# Shaping an antibody around a helical arginine

An arginine sits on a helix of our target, with hydrophobic residues and lysines nearby and a short loop just beyond it. Its side chain offers both a positively charged tip and a long stalk to pack against. The target is a coil-containing protein from an unclassified Caudoviricetes phage, possibly just one domain of it.

Target sequence: MSLENEIKELRASIITLTEVIANMQNAATTVEVGKAEKKKKSVETVTEQESSTKSKTVVATAKTHEDLKATCLKVARAADGNKAKVKAVLADYYAVKASDVPSDKIAEVIEKVEAI

Starting antibody Fv: VH: EVQLVESGGGLVQPGGSLRLSCAASGFTLRGNLIHWVRQAPGKGLEWVARIFPIISWLNYADSVKGRFTISADTSKNTAYLQMNSLRAEDTAVYYCAREFWDLTDDDSIYWGQGTLVTVSS VL: DIQMTQSPSSLSASVGDRVTITCRASQDIKDDLAWYQQKPGKAPKLLIYSARDLSSGVPSRFSGSGSGTDFTLTISSLQPEDFATYYCQQDYSTLYTFGQGTKVEIK

The predicted pose of the binder on its target:
């Protein structure tokens, strides 16, 4: 019982990645692609959805400060000590809070936070 | 206005069950960490459980593992604490709270006013 | 679990006094410490986060200091509305824990 619970906790990162794919499914992203006749159901991968449906059906949307805040919260609470690592990434961009990150750096910072 | 309202407390016998609700308004529960924290009469605060609904991530204090289940219904913007196999030491005021996050602009934490659970013969 | 030990358990003080409350963590928690104020019959109220940062609307007479394992809450000039119980809490671990509380009473 406790062993299997621990494995589930440790696999939280895998489950999180799977749920990020489901999140992209969410259509919370802004989609304006020429989803013409390929307007299929969305792809479940993080990479995504409707645009150039061949292989990268990911709908590219601009990331927002709210997206960065959500990513920071998720990663900071995923493991002991992760809050300090998230703070360090923000500090590399001279930011104390997610809202301090310049809008054109948001996607880059999200990627670095997710790599923690 | 951000608000959390707990309900479902009451008197229950040892071994019984009770389900608490935490109705949120003024913010979307799905994207926030929600906690249950309890306080026995005349005692300090004890963290009980947390849920991050967007990823179905949850954690429990050791004192309640196997007996309590936290959940959320995002369509009703409400979190729940199902408490089974209740013991006298579970007697407390139960608060729900939204996580404060110091890396965001929202530096307010919101606690509900609490709901009393009494476990007694 | 990370144990949080507050000292003292209670104290008596007069309006205008400087009050100091300490909190010790059983391991290094960096700056991941919060202080809460609770009055009887009310929910706790956040005062300090990240060891030293004042929550919105909290009077400047409250301050926090420390890092690692040893932390201090200071009330520079105690006011009538400050008689309450104070708790520290660590959010370094995924399993949050609180100190046992410090009751500040009127002398």
């Amino acid at each position: 019982m406790s062993l299997e619970n621990e494995i589930k906790e440790l696999r939280a990162s895998i489950i999180t990645l799977t749920e990020v794919i489901a999140n992209m499914q969410n259509a919370a992203t802004t989609v304006e692609v020429g989803k013409a006749e390929k307007k299929k159901k969305s792809v479940e991968t993080v990479t995504e959805q409707e645009s150039s449906t061949k292989s990268k059906t990911v709908v590219a949307t601009a990331k927002t400060h709210e997206d960065l805040k959500a990513t920071c919260l998720k990663v900071a609470r995923a493991a002991d000590g992760n809050k300090a690592k998230v703070k360090a990434v923000l500090a590399d961009y001279y930011a104390v809070k997610a809202s301090d990150v310049p809008s054109d750096k948001i996607a880059e910072v999200i990627e670095k936070v997710e790599a923690i | 206005e951000v608000q959390l309202v707990e309900s479902g407390g009451g008197l229950v016998q040892p071994g019984g069950s009770l389900r608490l609700s935490c109705a949120a308004s003024g913010f979307t529960l799905r994207g926030n960490l929600i906690h249950w924290v309890r306080q026995a009469p005349g005692k300090g605060l004890e963290w009980v459980a947390r849920i991050f609904p967007i990823i179905s991530w949850l954690n429990y204090a050791d004192s309640v593992k196997g007996r309590f289940t936290i959940s959320a219904d995002t369509s009703k913007n409400t979190a729940y604490l199902q408490m089974n196999s209740l013991r006298a030491e579970d007697t407390a005021v139960y608060y729900c709270a939204r996580e404060f996050w110091d890396l965001t602009d929202d530096d307010s934490i919101y606690w509900g006013q609490g709901t009393l659970v009494t476990v007694s013969s | 679990d990370i144990q949080m030990t507050q000292s003292p358990s209670s104290l008596s003080a007069s309006v205008g006094d400087r009050v100091t409350i300490t909190c010790r963590a059983s391991q290094d928690i960096k700056d991941d410490l919060a202080w809460y104020q609770q009055k009887p019959g009310k929910a706790p109220k956040l005062l300090i986060y990240s060891a030293r940062d004042l929550s919105s609307g909290v009077p400047s007479r409250f301050s926090g200091s420390g890092s690692g394992t040893d932390f201090t809450l200071t009330i520079s000039s105690l006011q009538p509305e400050d008689f309450a119980t104070y708790y520290c809490q660590q959010d370094y671990s995924t399993l949050y824990t609180f100190g046992q509380g410090t009751k500040v009473e009127i002398k």

HC and LC mark the antibody's heavy and light chains, each numbered sequentially; residues without a chain label belong to the target. All structures and binding effects here come from computer prediction, not from laboratory experiments. Each variant is built on, and compared with, the best design so far, called the incumbent. The first incumbent is the starting design, which has no reliable modelled pose.

## 1. What does LC Y92S do in CDR-L3?

It is predicted to diminish binding. An aromatic ring gives way to a small polar side chain, but neither design docks convincingly, so contacts cannot tell us why. The starting design stays.

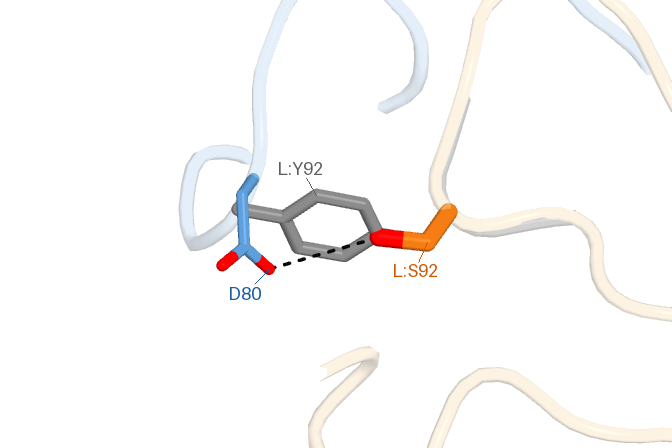
LC Y92S near target D80, with the old binder laid onto the new pose, the old side chain gray, the new one orange and target residues blue. Here and below, any dashes link polar atoms that lie close in one sampled model; only those that persist from model to model count as bonds in the text.

## 2. How do HC W101F and LC T94I fare together?

Predicted binding is essentially unchanged. A pose does emerge: HC F101, in CDR-H3, lies against C72, L73, A76, R77 and K83. LC I94, in CDR-L3, rests on R77, A78 and A79 and makes a backbone hydrogen bond to D80. These plausible contacts bring no clear advantage, and neither mutation is kept.

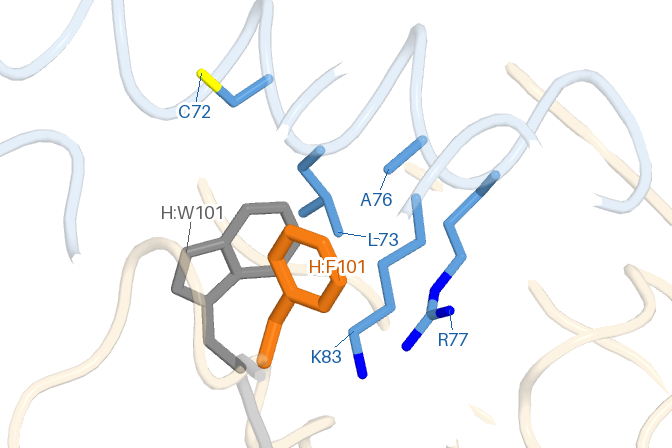
HC W101F with target C72, L73, A76, R77 and K83.

## 3. What if LC T94I is paired with HC L33W?

The predicted effect is positive. Where the incumbent has no settled pose, HC W33 in CDR-H1 now packs against L73 and R77 and hydrogen-bonds to the L73 backbone. LC I94 meets V33, R77 and A79, again bonding to D80.

Tryptophan offers a broad face and a ring NH, both of which leucine lacks. That may explain the difference from the previous pair, although neither mutation is tested alone. Both enter the incumbent.

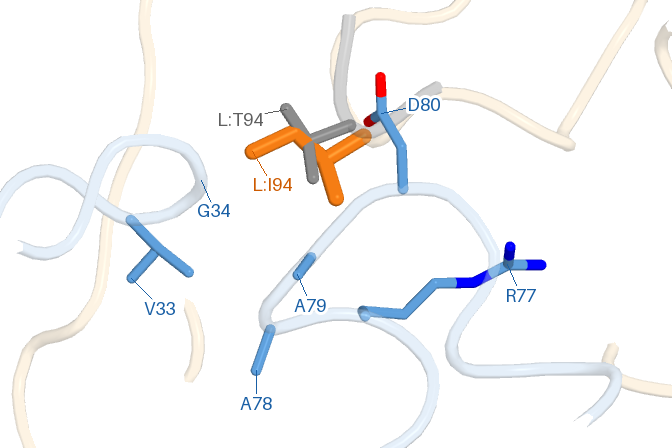
LC T94I near target R77, A78, A79 and D80, with the old binder laid onto the new pose.

## 4. What comes of HC R30L, I54L and F100Y?

The trio is predicted to diminish binding. In the incumbent, HC R30 in CDR-H1 only grazes T16, HC I54 in CDR-H2 grazes E19, and HC F100 in CDR-H3 grazes R77. The variant has no dependable pose, a loss such faint contacts do not explain. The incumbent stands.

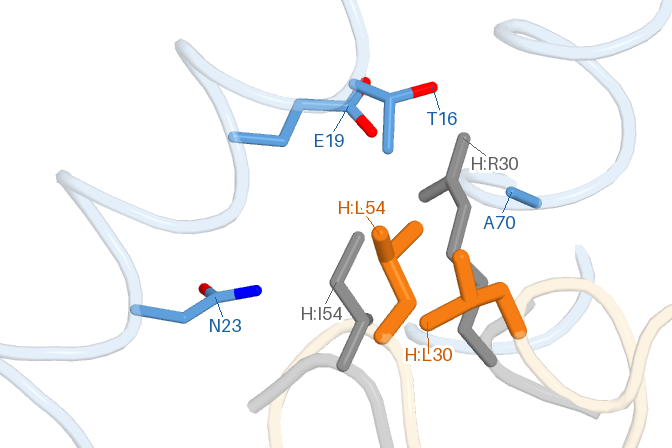
HC I54L and R30L laid onto the earlier pose, with target T16, E19, N23 and A70.

## 5. How does the interface take LC Y96R?

The predicted effect is negative. LC Y96, in CDR-L3, lies against R77 and hydrogen-bonds to it; with arginine there, no convincing pose remains. The likely reason is that a well-fitting ring has been exchanged for a positive charge facing another positive charge. Tyrosine stays.

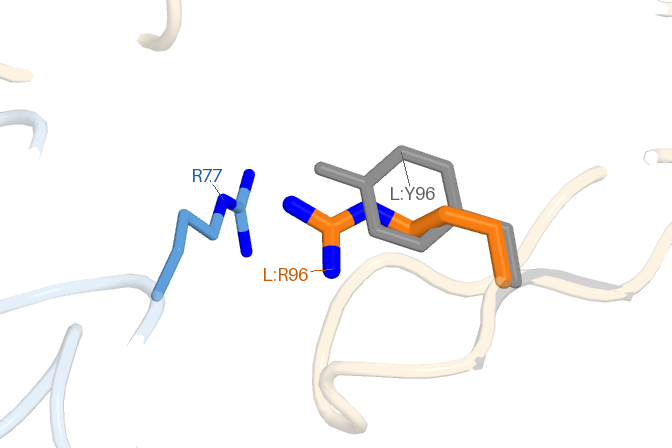
LC Y96R laid onto the earlier pose, beside target R77.

## 6. What happens with HC D102S, LC D91G and LC S93D?

Together they are predicted to diminish binding sharply. In the incumbent, HC D102 in CDR-H3 forms salt bridges with K83 and K87. In CDR-L3, LC D91 pairs with R77 and K83, while LC S93 hydrogen-bonds to D80.

The variant strips acids from a basic surface and adds one beside an acid, and it no longer docks reliably. Any of these changes could be responsible, and none is kept.

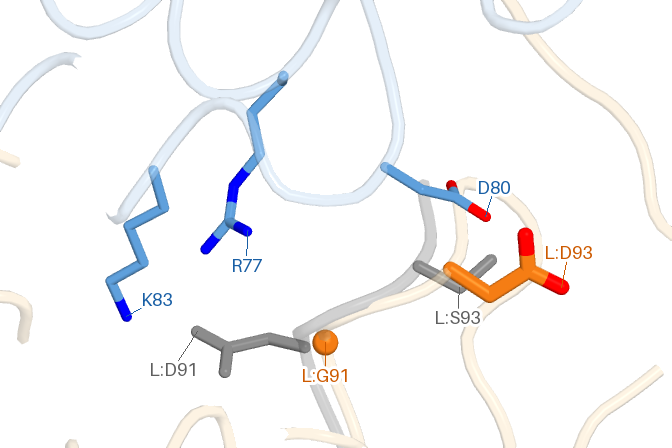
LC D91G and S93D laid onto the earlier pose, with target R77, D80 and K83.

## 7. What about HC S56A with LC D91R?

The predicted effect is strongly negative. HC S56, in CDR-H2, merely brushes V31, whereas LC D91 holds R77 through packing, a backbone hydrogen bond and a salt bridge. The variant has no settled pose. Charge reversal next to R77 and K83 is the natural suspect: both variants that remove this aspartate fare badly, though both carry other mutations. The incumbent remains.

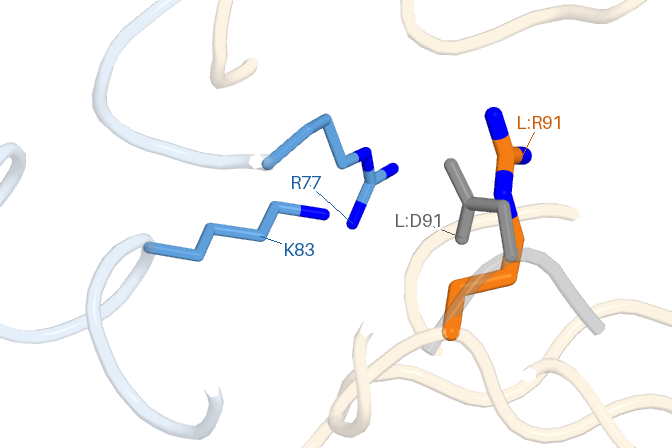
LC D91R with target R77 and K83.

## 8. Where do LC Y92R and I94L lead?

They are predicted to diminish binding greatly. Beforehand, LC Y92 rests on G81 and LC I94 fits against V33, R77 and A79; afterwards, the pose is uncertain. Arginine adds positive charge near a basic site, and leucine branches at a different point from isoleucine, so either could disturb the fit along this target loop. Both are dropped.

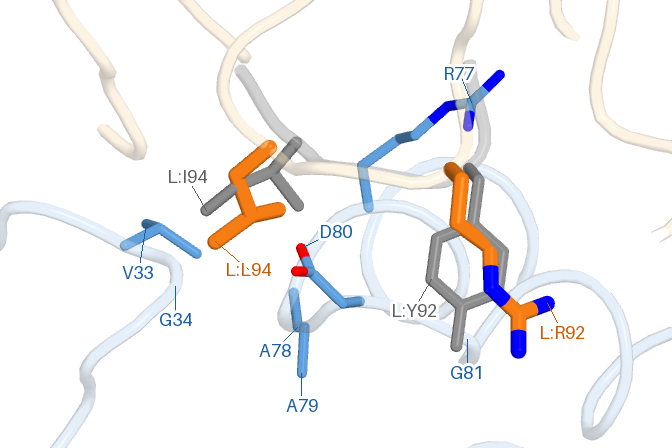
LC I94L and Y92R laid onto the earlier pose, near target V33, R77, A79, D80 and G81.

## 9. What do HC T104I and D105E do in CDR-H3?

The predicted effect is neutral. HC T104 touches K69 and makes a backbone hydrogen bond to K97; isoleucine keeps K69 and reaches L73, but loses that bond. HC D105 only skims K97 and S99, while the longer glutamate hydrogen-bonds to S99. Gains and losses may cancel, and the incumbent is retained.

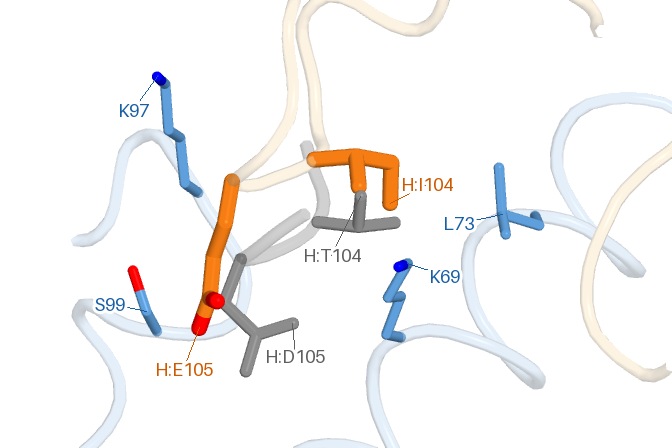
HC T104I and D105E with target K69, L73, K97 and S99.

## 10. How does HC W101F fare alongside HC I34M and I109D?

This combination is predicted to boost binding. HC F101 keeps the tryptophan's contacts with C72, L73, A76 and K83 and adds R77. Elsewhere, HC F52 settles against L73, LC I94 and LC Y96 stop packing against R77, and HC R50 comes near R77 despite their like charges.

HC position 34 in CDR-H1 and position 109 in CDR-H3 make no lasting target contact before or after, but could influence loop shape. Since HC W101F also appears in a neutral variant, we cannot simply credit the smaller ring. All three mutations carry forward.

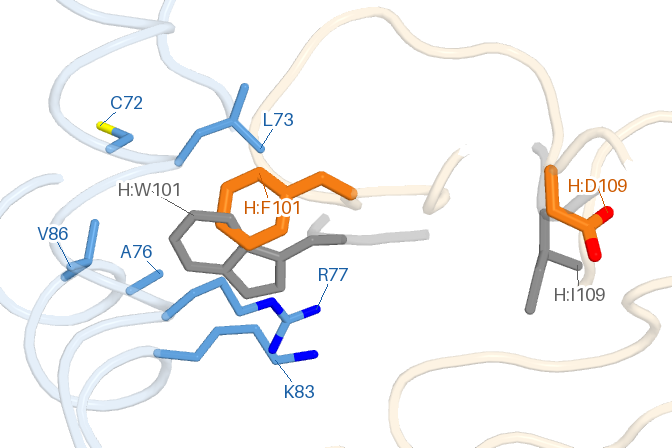
HC W101F and I109D with target C72, L73, A76, R77, K83 and V86.

## 11. What does a hydroxyl do in HC F52Y?

The predicted effect is positive. This CDR-H2 ring touches L73 and K74 as phenylalanine, but only L73 as tyrosine, and the pose shifts. HC D105 gains a backbone hydrogen bond to K97, and LC D32 and LC D91 pack against K83. Meanwhile, HC W33 loses its hydrogen bond, and the salt bridges from HC D102 to K87 and HC D105 to K69 disappear.

The hydroxyl has no evident partner, so the benefit may lie in the overall reseating. HC Y52 joins the incumbent.

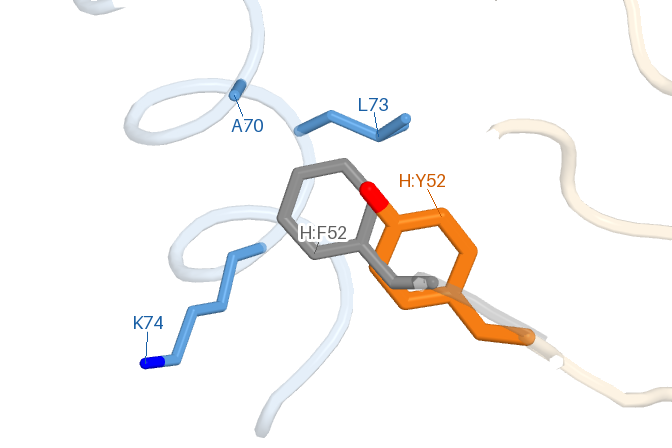
HC F52Y with target A70, L73 and K74.

## 12. What follows from LC Y49Q, Y92Q and Y96W?

Replacing these tyrosines is predicted to diminish binding substantially. LC Q49, in the framework, loses a faint touch on K97. LC Q92 keeps the backbone hydrogen bond with G81 but not the packing. LC W96 loses the hydrogen bond to R77 and finds no lasting contact.

The pose shifts too, bringing HC E99 against R77 and taking HC Y52 off L73. As with LC Y96R, losing the tyrosine beside R77 may matter, though its share here is unknown. All three tyrosines stay.

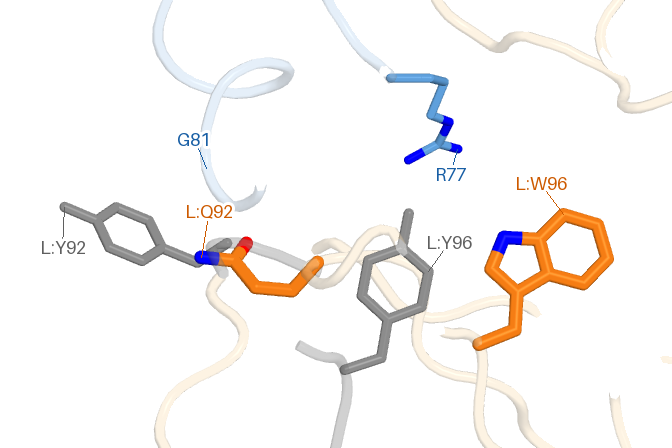
LC Y92Q and Y96W with target R77 and G81.

## 13. How does HC W57D play out in CDR-H2?

It is predicted to diminish binding. HC W57 spreads across V31, V33, K74 and A78, whereas aspartate only grazes R77. As the pose shifts, HC S56 and HC L58 lose their backbone hydrogen bonds with V31, although HC D102 regains K87. Even on a basic target, a small acid apparently cannot replace broad nonpolar coverage. Tryptophan is kept.

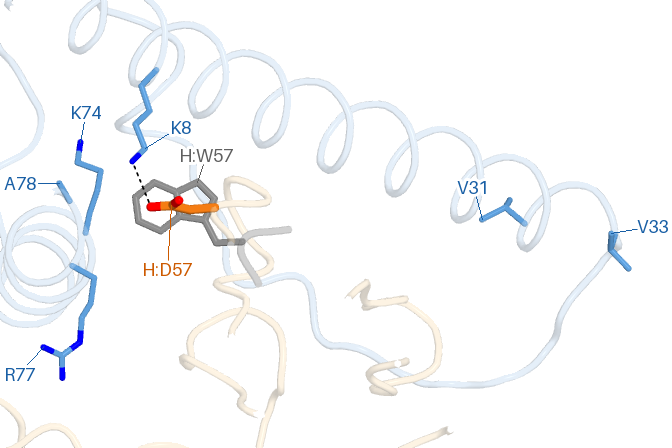
HC W57D with target V31, V33, K74, R77 and A78.

## 14. What does HC L103F do in CDR-H3?

It is predicted to boost binding greatly. Leucine touches V86, K87 and L90. Phenylalanine gives up K87, keeps V86 and L90, and reaches C72, L73 and A76, while preserving the backbone hydrogen bond with A98. The larger ring probably fills the hydrophobic space between the helices more completely.

The pose adjusts: HC W33 recovers its bond to the L73 backbone, while HC W57 leaves V31 and HC D102 loses its salt bridge with K83. This variant becomes the incumbent.

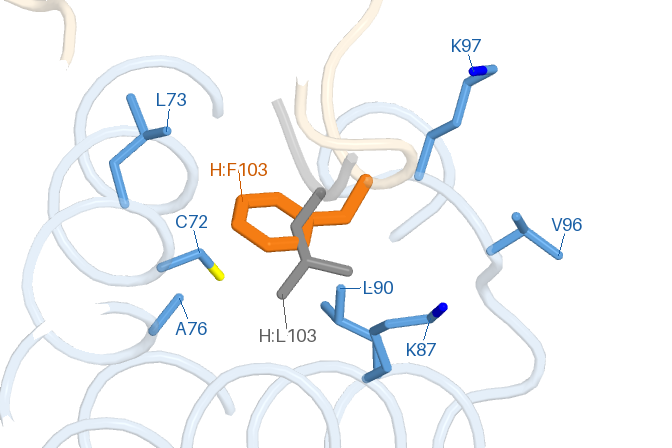
HC L103F with target C72, L73, A76, K87, L90, V96 and K97.

## What does this target want from a binder?

The best design carries HC L33W, I34M, F52Y, W101F, L103F and I109D, plus LC T94I. It has a confidently modelled interface and is predicted to bind far better than the start.

Final sequence: VH: EVQLVESGGGLVQPGGSLRLSCAASGFTLRGNWMHWVRQAPGKGLEWVARIYPIISWLNYADSVKGRFTISADTSKNTAYLQMNSLRAEDTAVYYCAREFFDFTDDDSDYWGQGTLVTVSS VL: DIQMTQSPSSLSASVGDRVTITCRASQDIKDDLAWYQQKPGKAPKLLIYSARDLSSGVPSRFSGSGSGTDFTLTISSLQPEDFATYYCQQDYSILYTFGQGTKVEIK

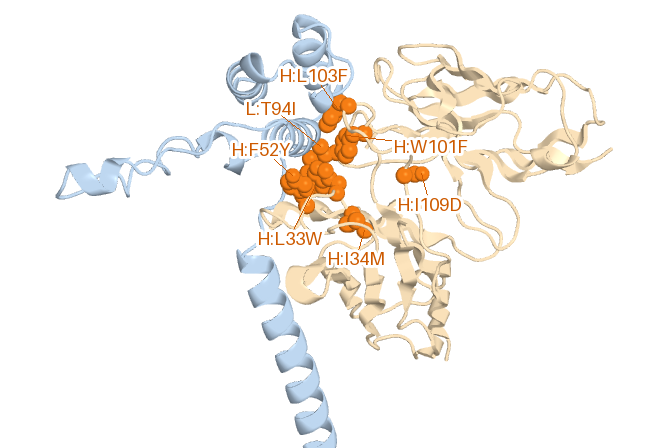
The final complex, with the target pale blue, the binder pale orange and side chains that differ from the start as orange spheres.

The predictions favor aromatic side chains over the target's helices. HC F103 has the clearest support, spanning C72, L73, A76, V86 and L90. HC W33, Y52 and F101 gather around L73, and HC W57 covers K74 and A78.

They also favor acids at the basic residues: HC E99 and LC D91 at R77, LC D32 and D91 at K83, and HC D102 at K87. LC Y96 adds a ring and a hydrogen bond at R77. Along the loop from A79 to G81, the favored set is aromatic LC Y92, small polar LC S93 and branched hydrophobic LC I94.

The same predictions argue against adding arginines to CDR-L3, removing the salt-bridging aspartates, or trading well-packed rings for small or charged side chains.